Designing an antibody Fv against a DUF370 domain-containing protein

The target was a DUF370 domain-containing protein from Isachenkonia alkalipeptolytica, or possibly one domain of it. The site took in a charged helical face, neighbouring strands and a lysine-bearing loop.

Target sequence: MKKGYNSKIGGNPLYIHLGGNAIVSSRDLLYIFDVKAFHQSKVNRELLRKMEAAGRVVTLEKGKSRSVIFIKRKNQPITIYYSPITAFTLLRRRNQYK

Starting Fv: VH: QVQLQESGPGLVKPSETLSLTCTVSGGSISSSNSDWGWIRQPPGKGLEWIGSISNKGSTSYNPSLKSRVTISVDTSKNQFSLKMNSMTAADTAVYYCAREPDPTPRPSGYPVHGSKDYWGQGTLVTVSS VL: QSALTQPPSVSGAPGQRVAISCTGSSADDDYPSVMHWYQQLPRTAPKLLIYGAKNRPSGVPDRFSGSQSGTSASLVITGLQPEDEADYFCQSYNYATDTTVFGTGTKVTVL

Predicted structure:
């Protein structure tokens, strides 16, 4: 039995664990970045500051973060999550549930 | 209202270990998503963050101090503690504990993530032979 | 660790305006965050004065205001009063490393 079964059958959305207590629908997952790559861009750093000022930035676990995740739920503004899980691992989790 | 109080010895000999405790009242460490931090200030100088801890025991430390610092939490006593090994005269400072508020997103306000909204009164630690 | 640079001192007469700058490092891997500000009256603990670049906690007079553009933040005191004589610190947070950095501090003197 392969790892990665979800609670829904067929073409229903998969759920992805981002770290901490955060579980999101894969349909809402807009972007995943490596944290160092994300911070190298001035545009990204300015966006982060604006999102922080709007109360839309969440750190999922205390300690170093490895990835930056953008979540867009229908009719809601974007939320940015900092996760201890690597971008590589999160991409693998998403692809395993296709 | 949350209040914090530092306790521990005011005098430490060189090379020995500093041990401080912060007692939290007017709020609960175990039921709060807040983090709890230690900051120090040498006399006449600026503030230096030492490290912080969550109610679940996850830590983050100032990289320049990390090799000799341990922060711990005891939720049953509503306390968190600082141990700093190998004290020298350069470690003479006022030591503060502080709360870092819950970073949960809010519809009408900014998260104050990483800010220090409540502070203890501070305790002077002198390192002297 | 990145440092936040502040002027060592500023001064003003009662009723005047003073401004305190807080500037992050220009290194390419610097992490811009909203700045927080603390007031430390003589022989007291620091007190949160401004959070999230511009917000005042309850009890902080509106003569204190904050602003930020990129890695540069400013604290402005209008209508300077003798009780405003204190040390002022900015502070940032690095989301990648989960670390806190304080500014170098500014002594405000009321003439």
């Amino acid at each position: 039995m392969k790892k990665g079964y979800n609670s829904k059958i067929g073409g229903n959305p998969l759920y992805i664990h981002l770290g901490g207590n955060a579980i999101v629908s894969s349909r809402d997952l807009l972007y995943i970045f490596d944290v160092k790559a994300f911070h190298q861009s001035k545009v990204n750093r300015e966006l982060l500051r604006k999102m922080e000022a709007a109360g839309r930035v969440v750190t999922l676990e205390k300690g170093k973060s490895r990835s930056v995740i953008f979540i867009k739920r229908k009719n809601q503004p974007i939320t940015i999550y900092y996760s201890p899980i690597t971008a590589f691992t999160l991409l693998r989790r998403r692809n395993q549930y296709k | 209202q949350v209040q914090l109080q530092e306790s521990g010895p005011g005098l430490v000999k060189p090379s020995e270990t500093l041990s401080l405790t912060c007692t939290v009242s007017g709020g609960s460490i175990s039921s709060s998503n807040s983090d709890w931090g230690w900051i120090r200030q040498p006399p006449g100088k600026g503030l230096e963050w030492i490290g912080s801890i969550s109610n679940k025991g996850s830590t983050s430390y100032n990289p320049s101090l990390k090799s000799r610092v341990t922060i711990s939490v005891d939720t049953s006593k509503n306390q968190f503690s600082l141990k700093m090994n190998s004290m020298t005269a350069a470690d003479t400072a006022v030591y503060y504990c502080a709360r870092e508020p819950d970073p949960t997103p809010r519809p009408s306000g900014y998260p104050v993530h990483g800010s220090k909204d409540y502070w203890g009164q501070g305790t002077l630690v002198t390192v002297s032979s | 660790q990145s440092a936040l640079t502040q002027p060592p001192s500023v001064s003003g007469a009662p009723g005047q305006r003073v401004a305190i700058s807080c500037t992050g490092s220009s290194a390419d891997d610097d992490y811009p965050s909203v700045m927080h500000w603390y007031q430390q009256l003589p022989r007291t603990a620091p007190k949160l004065l401004i959070y999230g670049a511009k917000n005042r906690p309850s009890g902080v007079p509106d003569r204190f205001s904050g602003s930020q553009s990129g890695t540069s933040a400013s604290l402005v005191i209008t209508g300077l009063q003798p009780e405003d004589e204190a040390d002022y610190f900015c502070q940032s947070y690095n989301y990648a490393t989960d670390t806190t950095v304080f500014g170098t501090g500014t002594k405000v003197t009321v003439l």

Residues are numbered sequentially along each chain, and antibody residues are marked VH or VL. All structures and effects described here came from computation, with no experimental measurement.

Round 1. The mutations were VH K56H, VL V34K and VL Y95E. VH K56 had no lasting contact, while VL V34 lay against target E52 and A53, VL Y95 lay against E52, V57 and Y82, and both hydrogen-bonded to E52. Predicted binding was far weaker, and the complex could not be modelled reliably. Putting charges into two packed positions was a plausible cause, though their effects could not be separated.

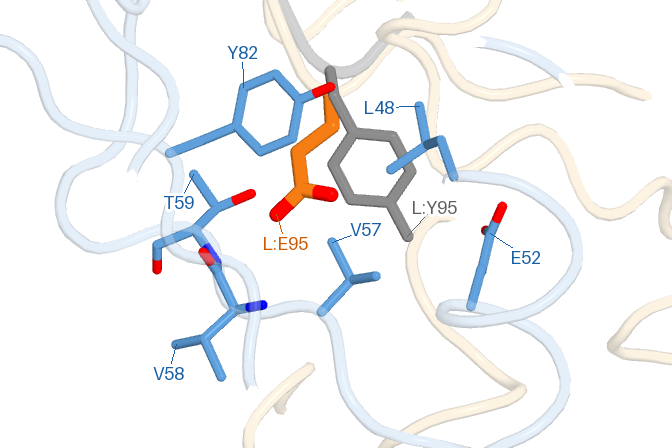
VL Y95E laid onto the parent pose, with the old side chain gray, the new one orange, and target L48, E52, V57, T59 and Y82 among the residues in blue. The close-ups each come from a single predicted structure, whose polar contacts are dashed; some don't hold up in repeat predictions, and the text doesn't count them.

Round 2. VH Y110D replaced a CDR-H3 tyrosine that grazed target G55. Predicted binding became stronger, and this variant became the parent sequence. The aspartate held no contact itself, but VH S52 gained a hydrogen bond to target K62 and the VL G70 backbone gained one to R49. The benefit was probably indirect, perhaps because the Fv settled better without the ring.

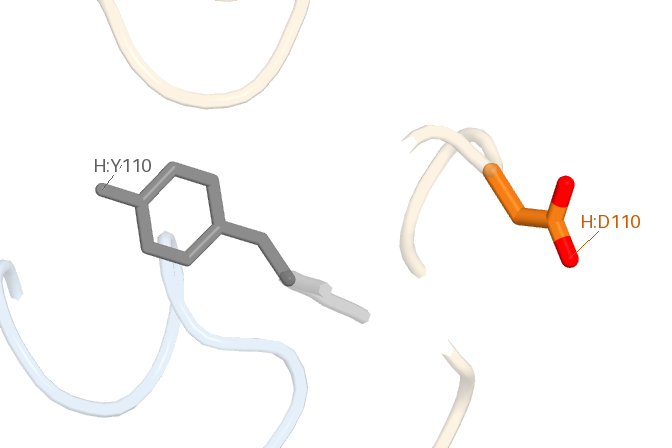
VH Y110D, with the old binder laid onto the new pose and no target residue near enough to draw.

Round 3. VH H113Y changed a CDR-H3 histidine that brushed target T59, and VL Y31R changed a CDR-L1 tyrosine resting on target H39. The pair gave much weaker predicted binding. With no dependable pose, either the added bulk or an arginine near the basic helical face could have been responsible.

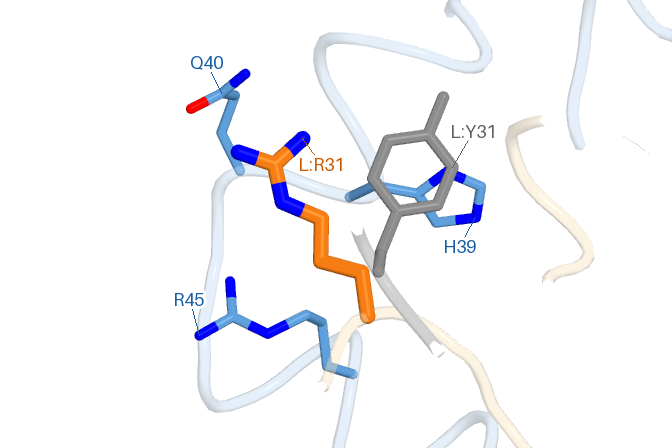
VL Y31R beside target H39, Q40 and R45.

Round 4. VH D102R reversed the charge of a CDR-H3 residue with no regular target partner. Predicted binding was essentially unchanged, and the parent sequence was kept. The arginine and VH S54 both came to rest against target K62. Any gain from packing may have been offset by bringing two positive charges together.

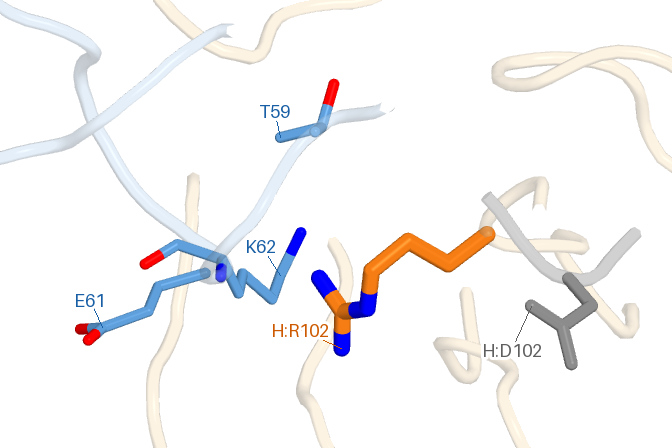
VH D102R with target T59, E61 and K62.

Round 5. VL V34K was paired with VL T97Q. The valine sat against target E52 and bonded to it through its backbone, while the threonine only skimmed G63 and K64. Predicted binding weakened sharply, leaving no trustworthy pose. Both variants carrying VL V34K had now behaved this way, which suggested that lysine fitted poorly despite the nearby glutamate, although neither tested it alone.

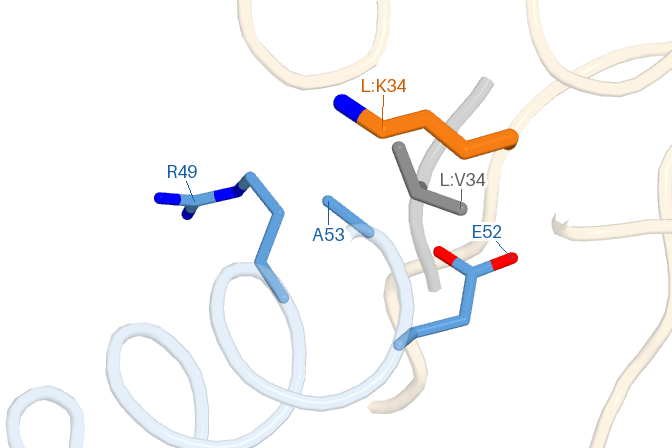
VL V34K next to target R49, E52 and A53.

Round 6. This round combined VL P32I, S33T and D98T. In CDR-L1, the proline lightly touched target R49, and the serine R49 and E52. In CDR-L3, the aspartate formed a salt bridge with target K62 and a hydrogen bond to the G63 backbone. Predicted binding was stronger, and all three mutations were carried forward. The VL I32 backbone bonded to target R49, VL T33 packed against L48 and E52, and VL T98 kept the G63 bond while contacting T59 and K62. VL D30 also gained a salt bridge to target R45, although the two bonds gained in round 2 disappeared. The beta-branched side chains probably improved the fit, but none could be credited individually.

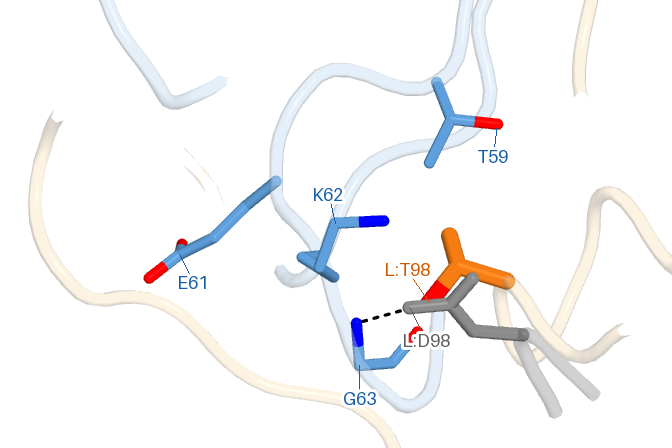
VL D98T among target T59, E61, K62 and G63.

Round 7. VL D30G, T98D and T99S came next. VL D30 paired with target R45, VL T98 contacted T59, K62 and G63, and VL T99 had no stable partner. The result was weaker predicted binding. Glycine preserved a backbone bond to target H39 but lost the salt bridge, and the restored aspartate no longer packed against T59. Either loss might have contributed.

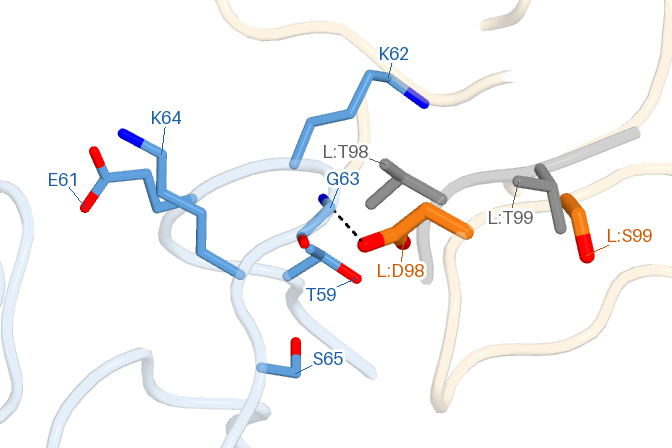
VL T98D and T99S with target T59 and E61 through S65.

Round 8. VH D110V and H113D altered CDR-H3, where the aspartate just reached target G55 and the histidine hydrogen-bonded to the V57 backbone. Binding was predicted to be weaker. The valine skimmed target A54 and G55, the new aspartate failed to keep the V57 bond, and VL D30 lost its hold on H39 and R45. A carboxylate may have been poorly suited to a place near backbone carbonyls and target E52.

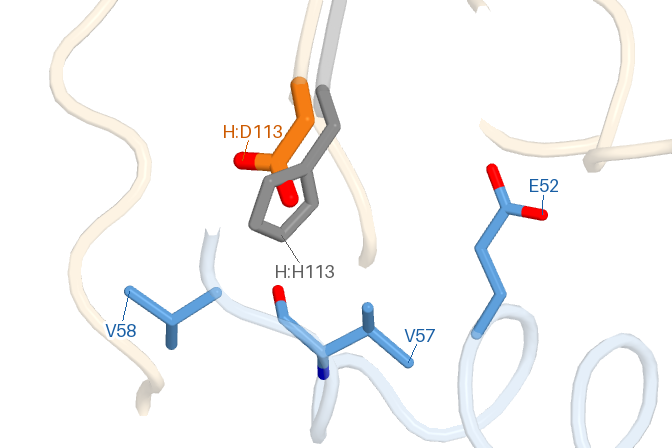
VH H113D near target E52, V57 and V58.

Round 9. VH D102R and K116L were combined with VL N55Y and P57A, all at positions without persistent target contacts. Predicted binding strengthened, and the four entered the parent sequence. VH R102 lightly touched target T59 and L60, and VL Y55 brushed A53, while the other two stayed out of contact. VH S52 regained its bond to target K62, and VH P105 reached T79. These small changes did not clearly explain the gain, particularly as VH D102R alone had been neutral in an earlier background.

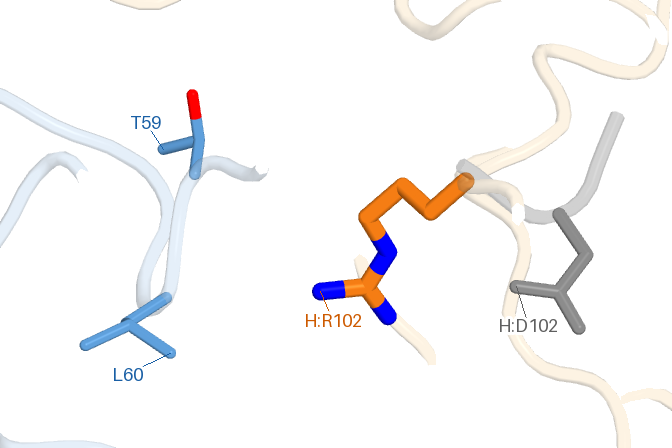
VH D102R alongside target T59 and L60.

Round 10. The mutations were VH S52L and P103S with VL Y95N and T98S. VH S52 bonded to target K62, VH P103 grazed V58, VL Y95 lay across E52, V57 and Y82, and VL T98 contacted T59, K62 and G63. Predicted binding was far weaker, and no reliable pose emerged. Loss of the aromatic ring or of the hydroxyl facing the lysine seemed the likeliest cause.

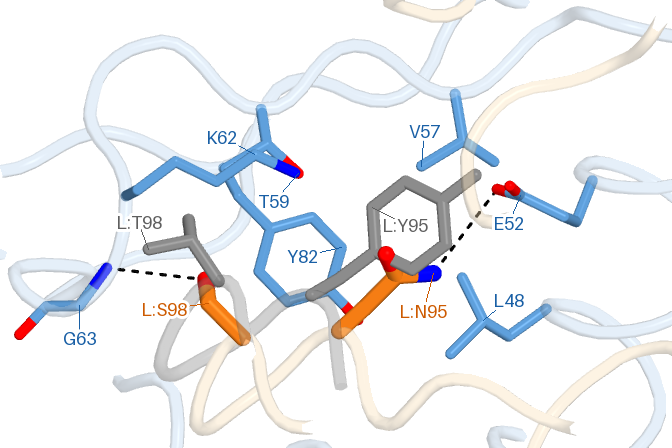
VL Y95N and T98S with target E52, V57, T59, K62, G63 and Y82.

Round 11. VH H113D was made alone, at a histidine now in marginal contact with target E52 and T59. It weakened predicted binding. The aspartate kept the same faint contacts, and VH S60 gained a bond to the target G63 backbone, so the contacts did not account for the loss. Repulsion from target E52 was one possibility.

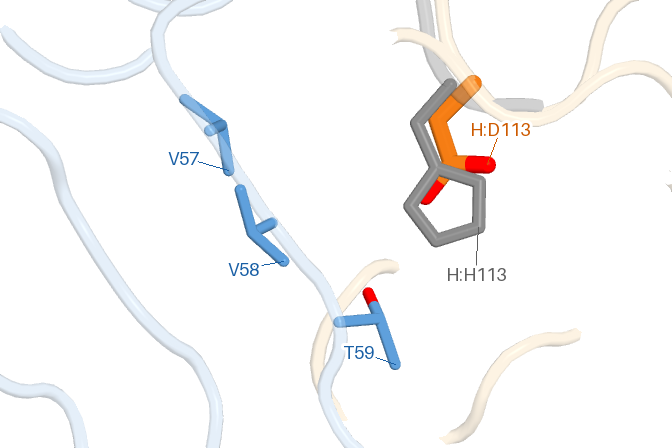
VH H113D beside target V57, V58 and T59.

Round 12. VH S52G, S54I, P105L and H113S were introduced together. VH S52 bonded to target K62, VH S54 brushed that lysine, VH P105 rested on V58 and T79, and VH H113 skimmed E52 and T59. Much weaker predicted binding followed, and the pose shifted. The leucine lay against target N21, the other three new residues held no contact, and VH D35 lost its salt bridge to K62. Disturbing the lysine's surroundings and the strand packing at once probably unseated VH.

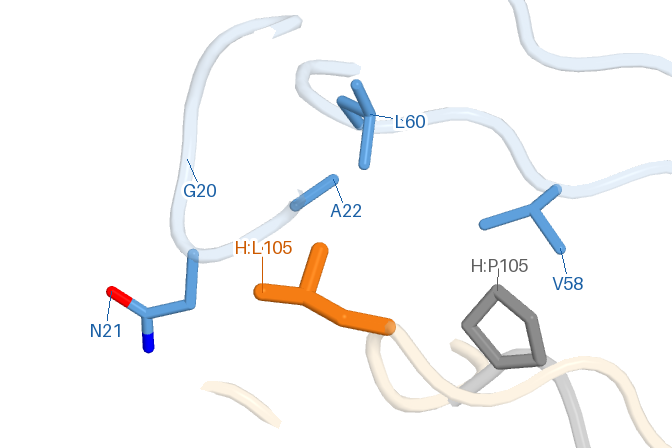
VH P105L, with the old binder laid onto the new pose, near target G20, N21, A22, V58 and L60.

Round 13. VH H113I accompanied VL V34P, Y55N and T98D. The histidine and tyrosine made only glancing contacts, the valine packed against target R49 and E52 with a backbone bond to the latter, and the threonine contacted T59, K62 and G63. Predicted binding came out far weaker. Proline, which has no amide hydrogen, lost the E52 bond, and neighbouring VL I32 and T33 lost hydrogen bonds too. VL D98 recovered its salt bridge to target K62, but VH R102 brought a like charge close to that lysine. Disruption of CDR-L1 was a likely contributor.

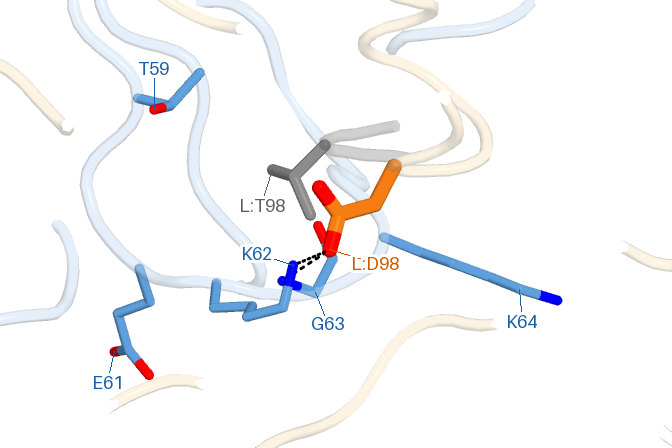
VL T98D with target T59 and E61 through K64.

Round 14. VH D110V and H113D returned in the current parent sequence, where the aspartate was out of contact and the histidine grazed target E52 and T59. Predicted binding was again weaker. The valine brushed target A54 and G55, and the new aspartate brushed V57 through T59. Given round 11, VH H113D was probably enough to explain the loss.

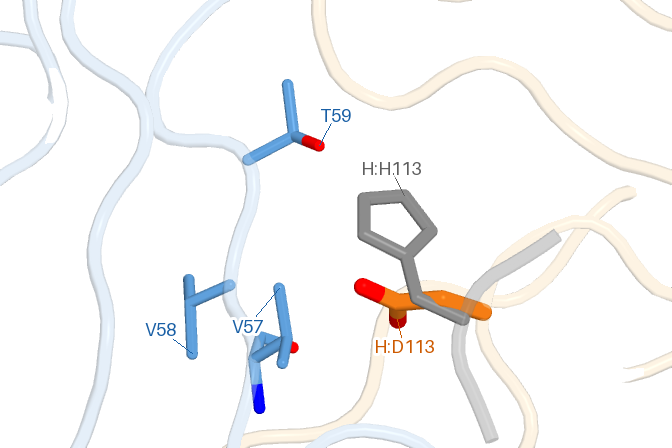
VH H113D and the target strand residues V57, V58 and T59.

Round 15. VH D35Q removed the charge from the CDR-H1 residue that formed a salt bridge with target K62. This single mutation made predicted binding far weaker. Glutamine still packed against the lysine and hydrogen-bonded to it, and new contacts appeared elsewhere. The negative charge itself therefore seemed to matter, as expected if an enclosed lysine needed a counter-charge to make up for lost water.

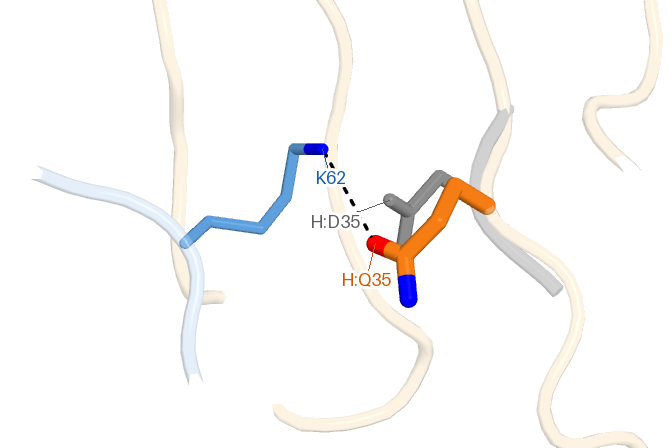
VH D35Q facing target K62.

Round 16. VH R106K, H113D and S115V all fell in CDR-H3. The arginine skimmed target R56, the histidine skimmed E52 and T59, and the serine had no regular partner. The variant showed weaker predicted binding. The lysine made only faint contacts and the valine none that lasted, while VH D113 now hydrogen-bonded to target T59. Even with that bonding, the result matched every other variant with aspartate here, pointing again to an unfavorable charge.

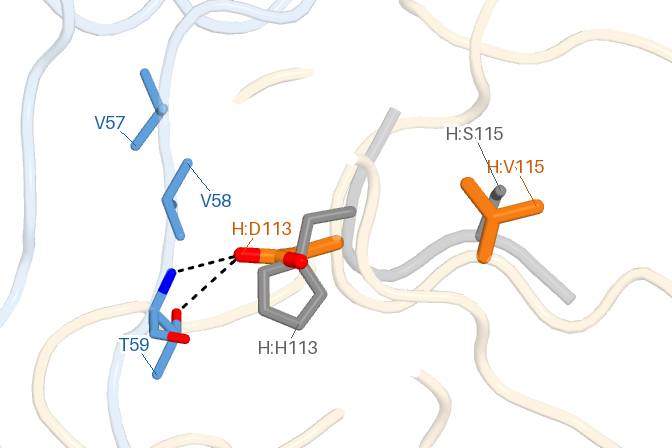
VH H113D and S115V near target V57, V58 and T59.

Round 17. VL Y31K replaced the tyrosine on target H39, and VL G52Y replaced a CDR-L2 glycine that just reached A53. Predicted binding grew stronger, and both mutations joined the parent sequence. VL Y52 covered target E52, A53 and G55, whereas VL K31 held no contact. VL D29 took over the salt bridge to target R45 from VL D30, and VH R102 packed against T59. The new ring plausibly filled empty space at the end of the helix, though it was not tested alone.

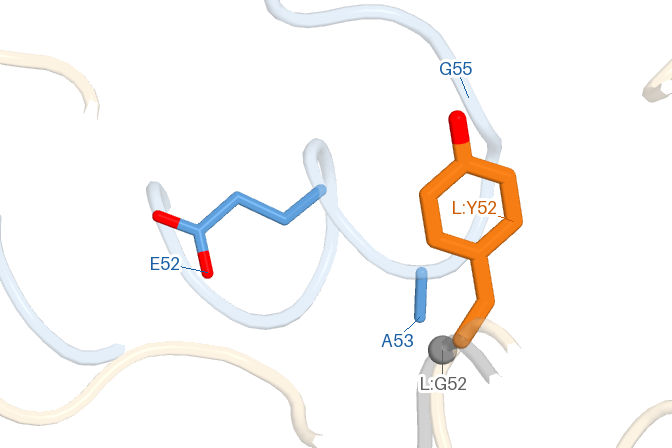
VL G52Y with target E52, A53 and G55.

Round 18. VH T59Y was combined with VL D29G, Y95T and A96V. The threonine grazed target K62, the aspartate paired with R45 and R49, the tyrosine spanned E52, V57 and Y82, and the alanine touched Y82 and bonded backbone to backbone with S65. Predicted binding was much weaker. The backbone bonds at the three VL positions survived and VL V96 reached target V35, but the glycine lost both salt bridges and VL T95 packed only against V57. VH Y59 made just glancing contacts, and VH R102 let go of target T59. The lost charge pairs and aromatic packing probably outweighed the additions.

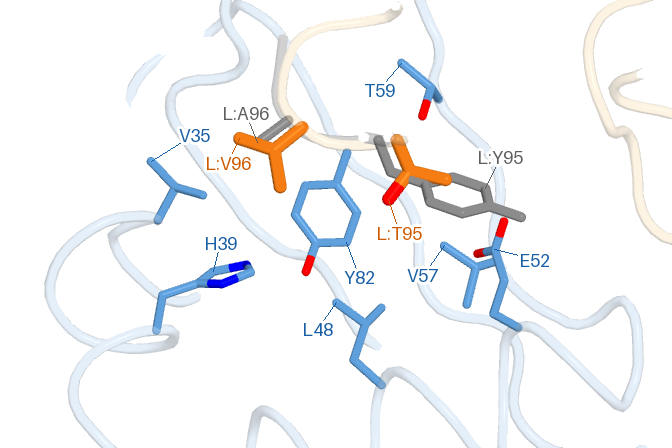
VL A96V and Y95T among target V35, H39, L48, E52, V57, T59 and Y82.

The best design was the one from round 17, with far stronger predicted binding than the start and a confidently modelled interface. It carried VH D102R, Y110D and K116L, together with VL Y31K, P32I, S33T, G52Y, N55Y, P57A and D98T.

Final Fv: VH: QVQLQESGPGLVKPSETLSLTCTVSGGSISSSNSDWGWIRQPPGKGLEWIGSISNKGSTSYNPSLKSRVTISVDTSKNQFSLKMNSMTAADTAVYYCAREPRPTPRPSGDPVHGSLDYWGQGTLVTVSS VL: QSALTQPPSVSGAPGQRVAISCTGSSADDDKITVMHWYQQLPRTAPKLLIYYAKYRASGVPDRFSGSQSGTSASLVITGLQPEDEADYFCQSYNYATTTTVFGTGTKVTVL

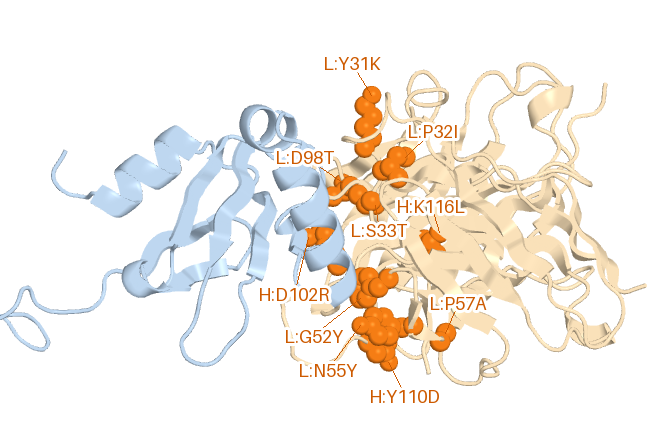
The final complex, with the target pale blue, the binder pale orange and side chains that differ from the start as orange spheres.

Overall, the predictions favored a binder that surrounded target K62 with acidic and small polar side chains. VH D35 and E100 supplied the charge, with VH S52, S54 and S58 and VL T98 around them, and the clearest single-mutation evidence was for keeping VH D35 acidic. Along the target strands, the favored design packed VH P105 against V58, T79 and Y81, and offered the hydrogen-bond donors VH R102 and H113 to the backbone around T59.

On the helical face, the models favored an acid such as VL D29 near target R45 and R49, beta-branched residues at VL 32 to 34 with backbone bonds to R49 and E52, and tyrosines at VL 52 and 95 packed around E52. They argued against neutralizing VH D35 or placing aspartate at VH 113. Lysine or proline at VL 34 and small or acidic replacements for VL Y95 also looked best avoided, though that evidence came only from combined mutations.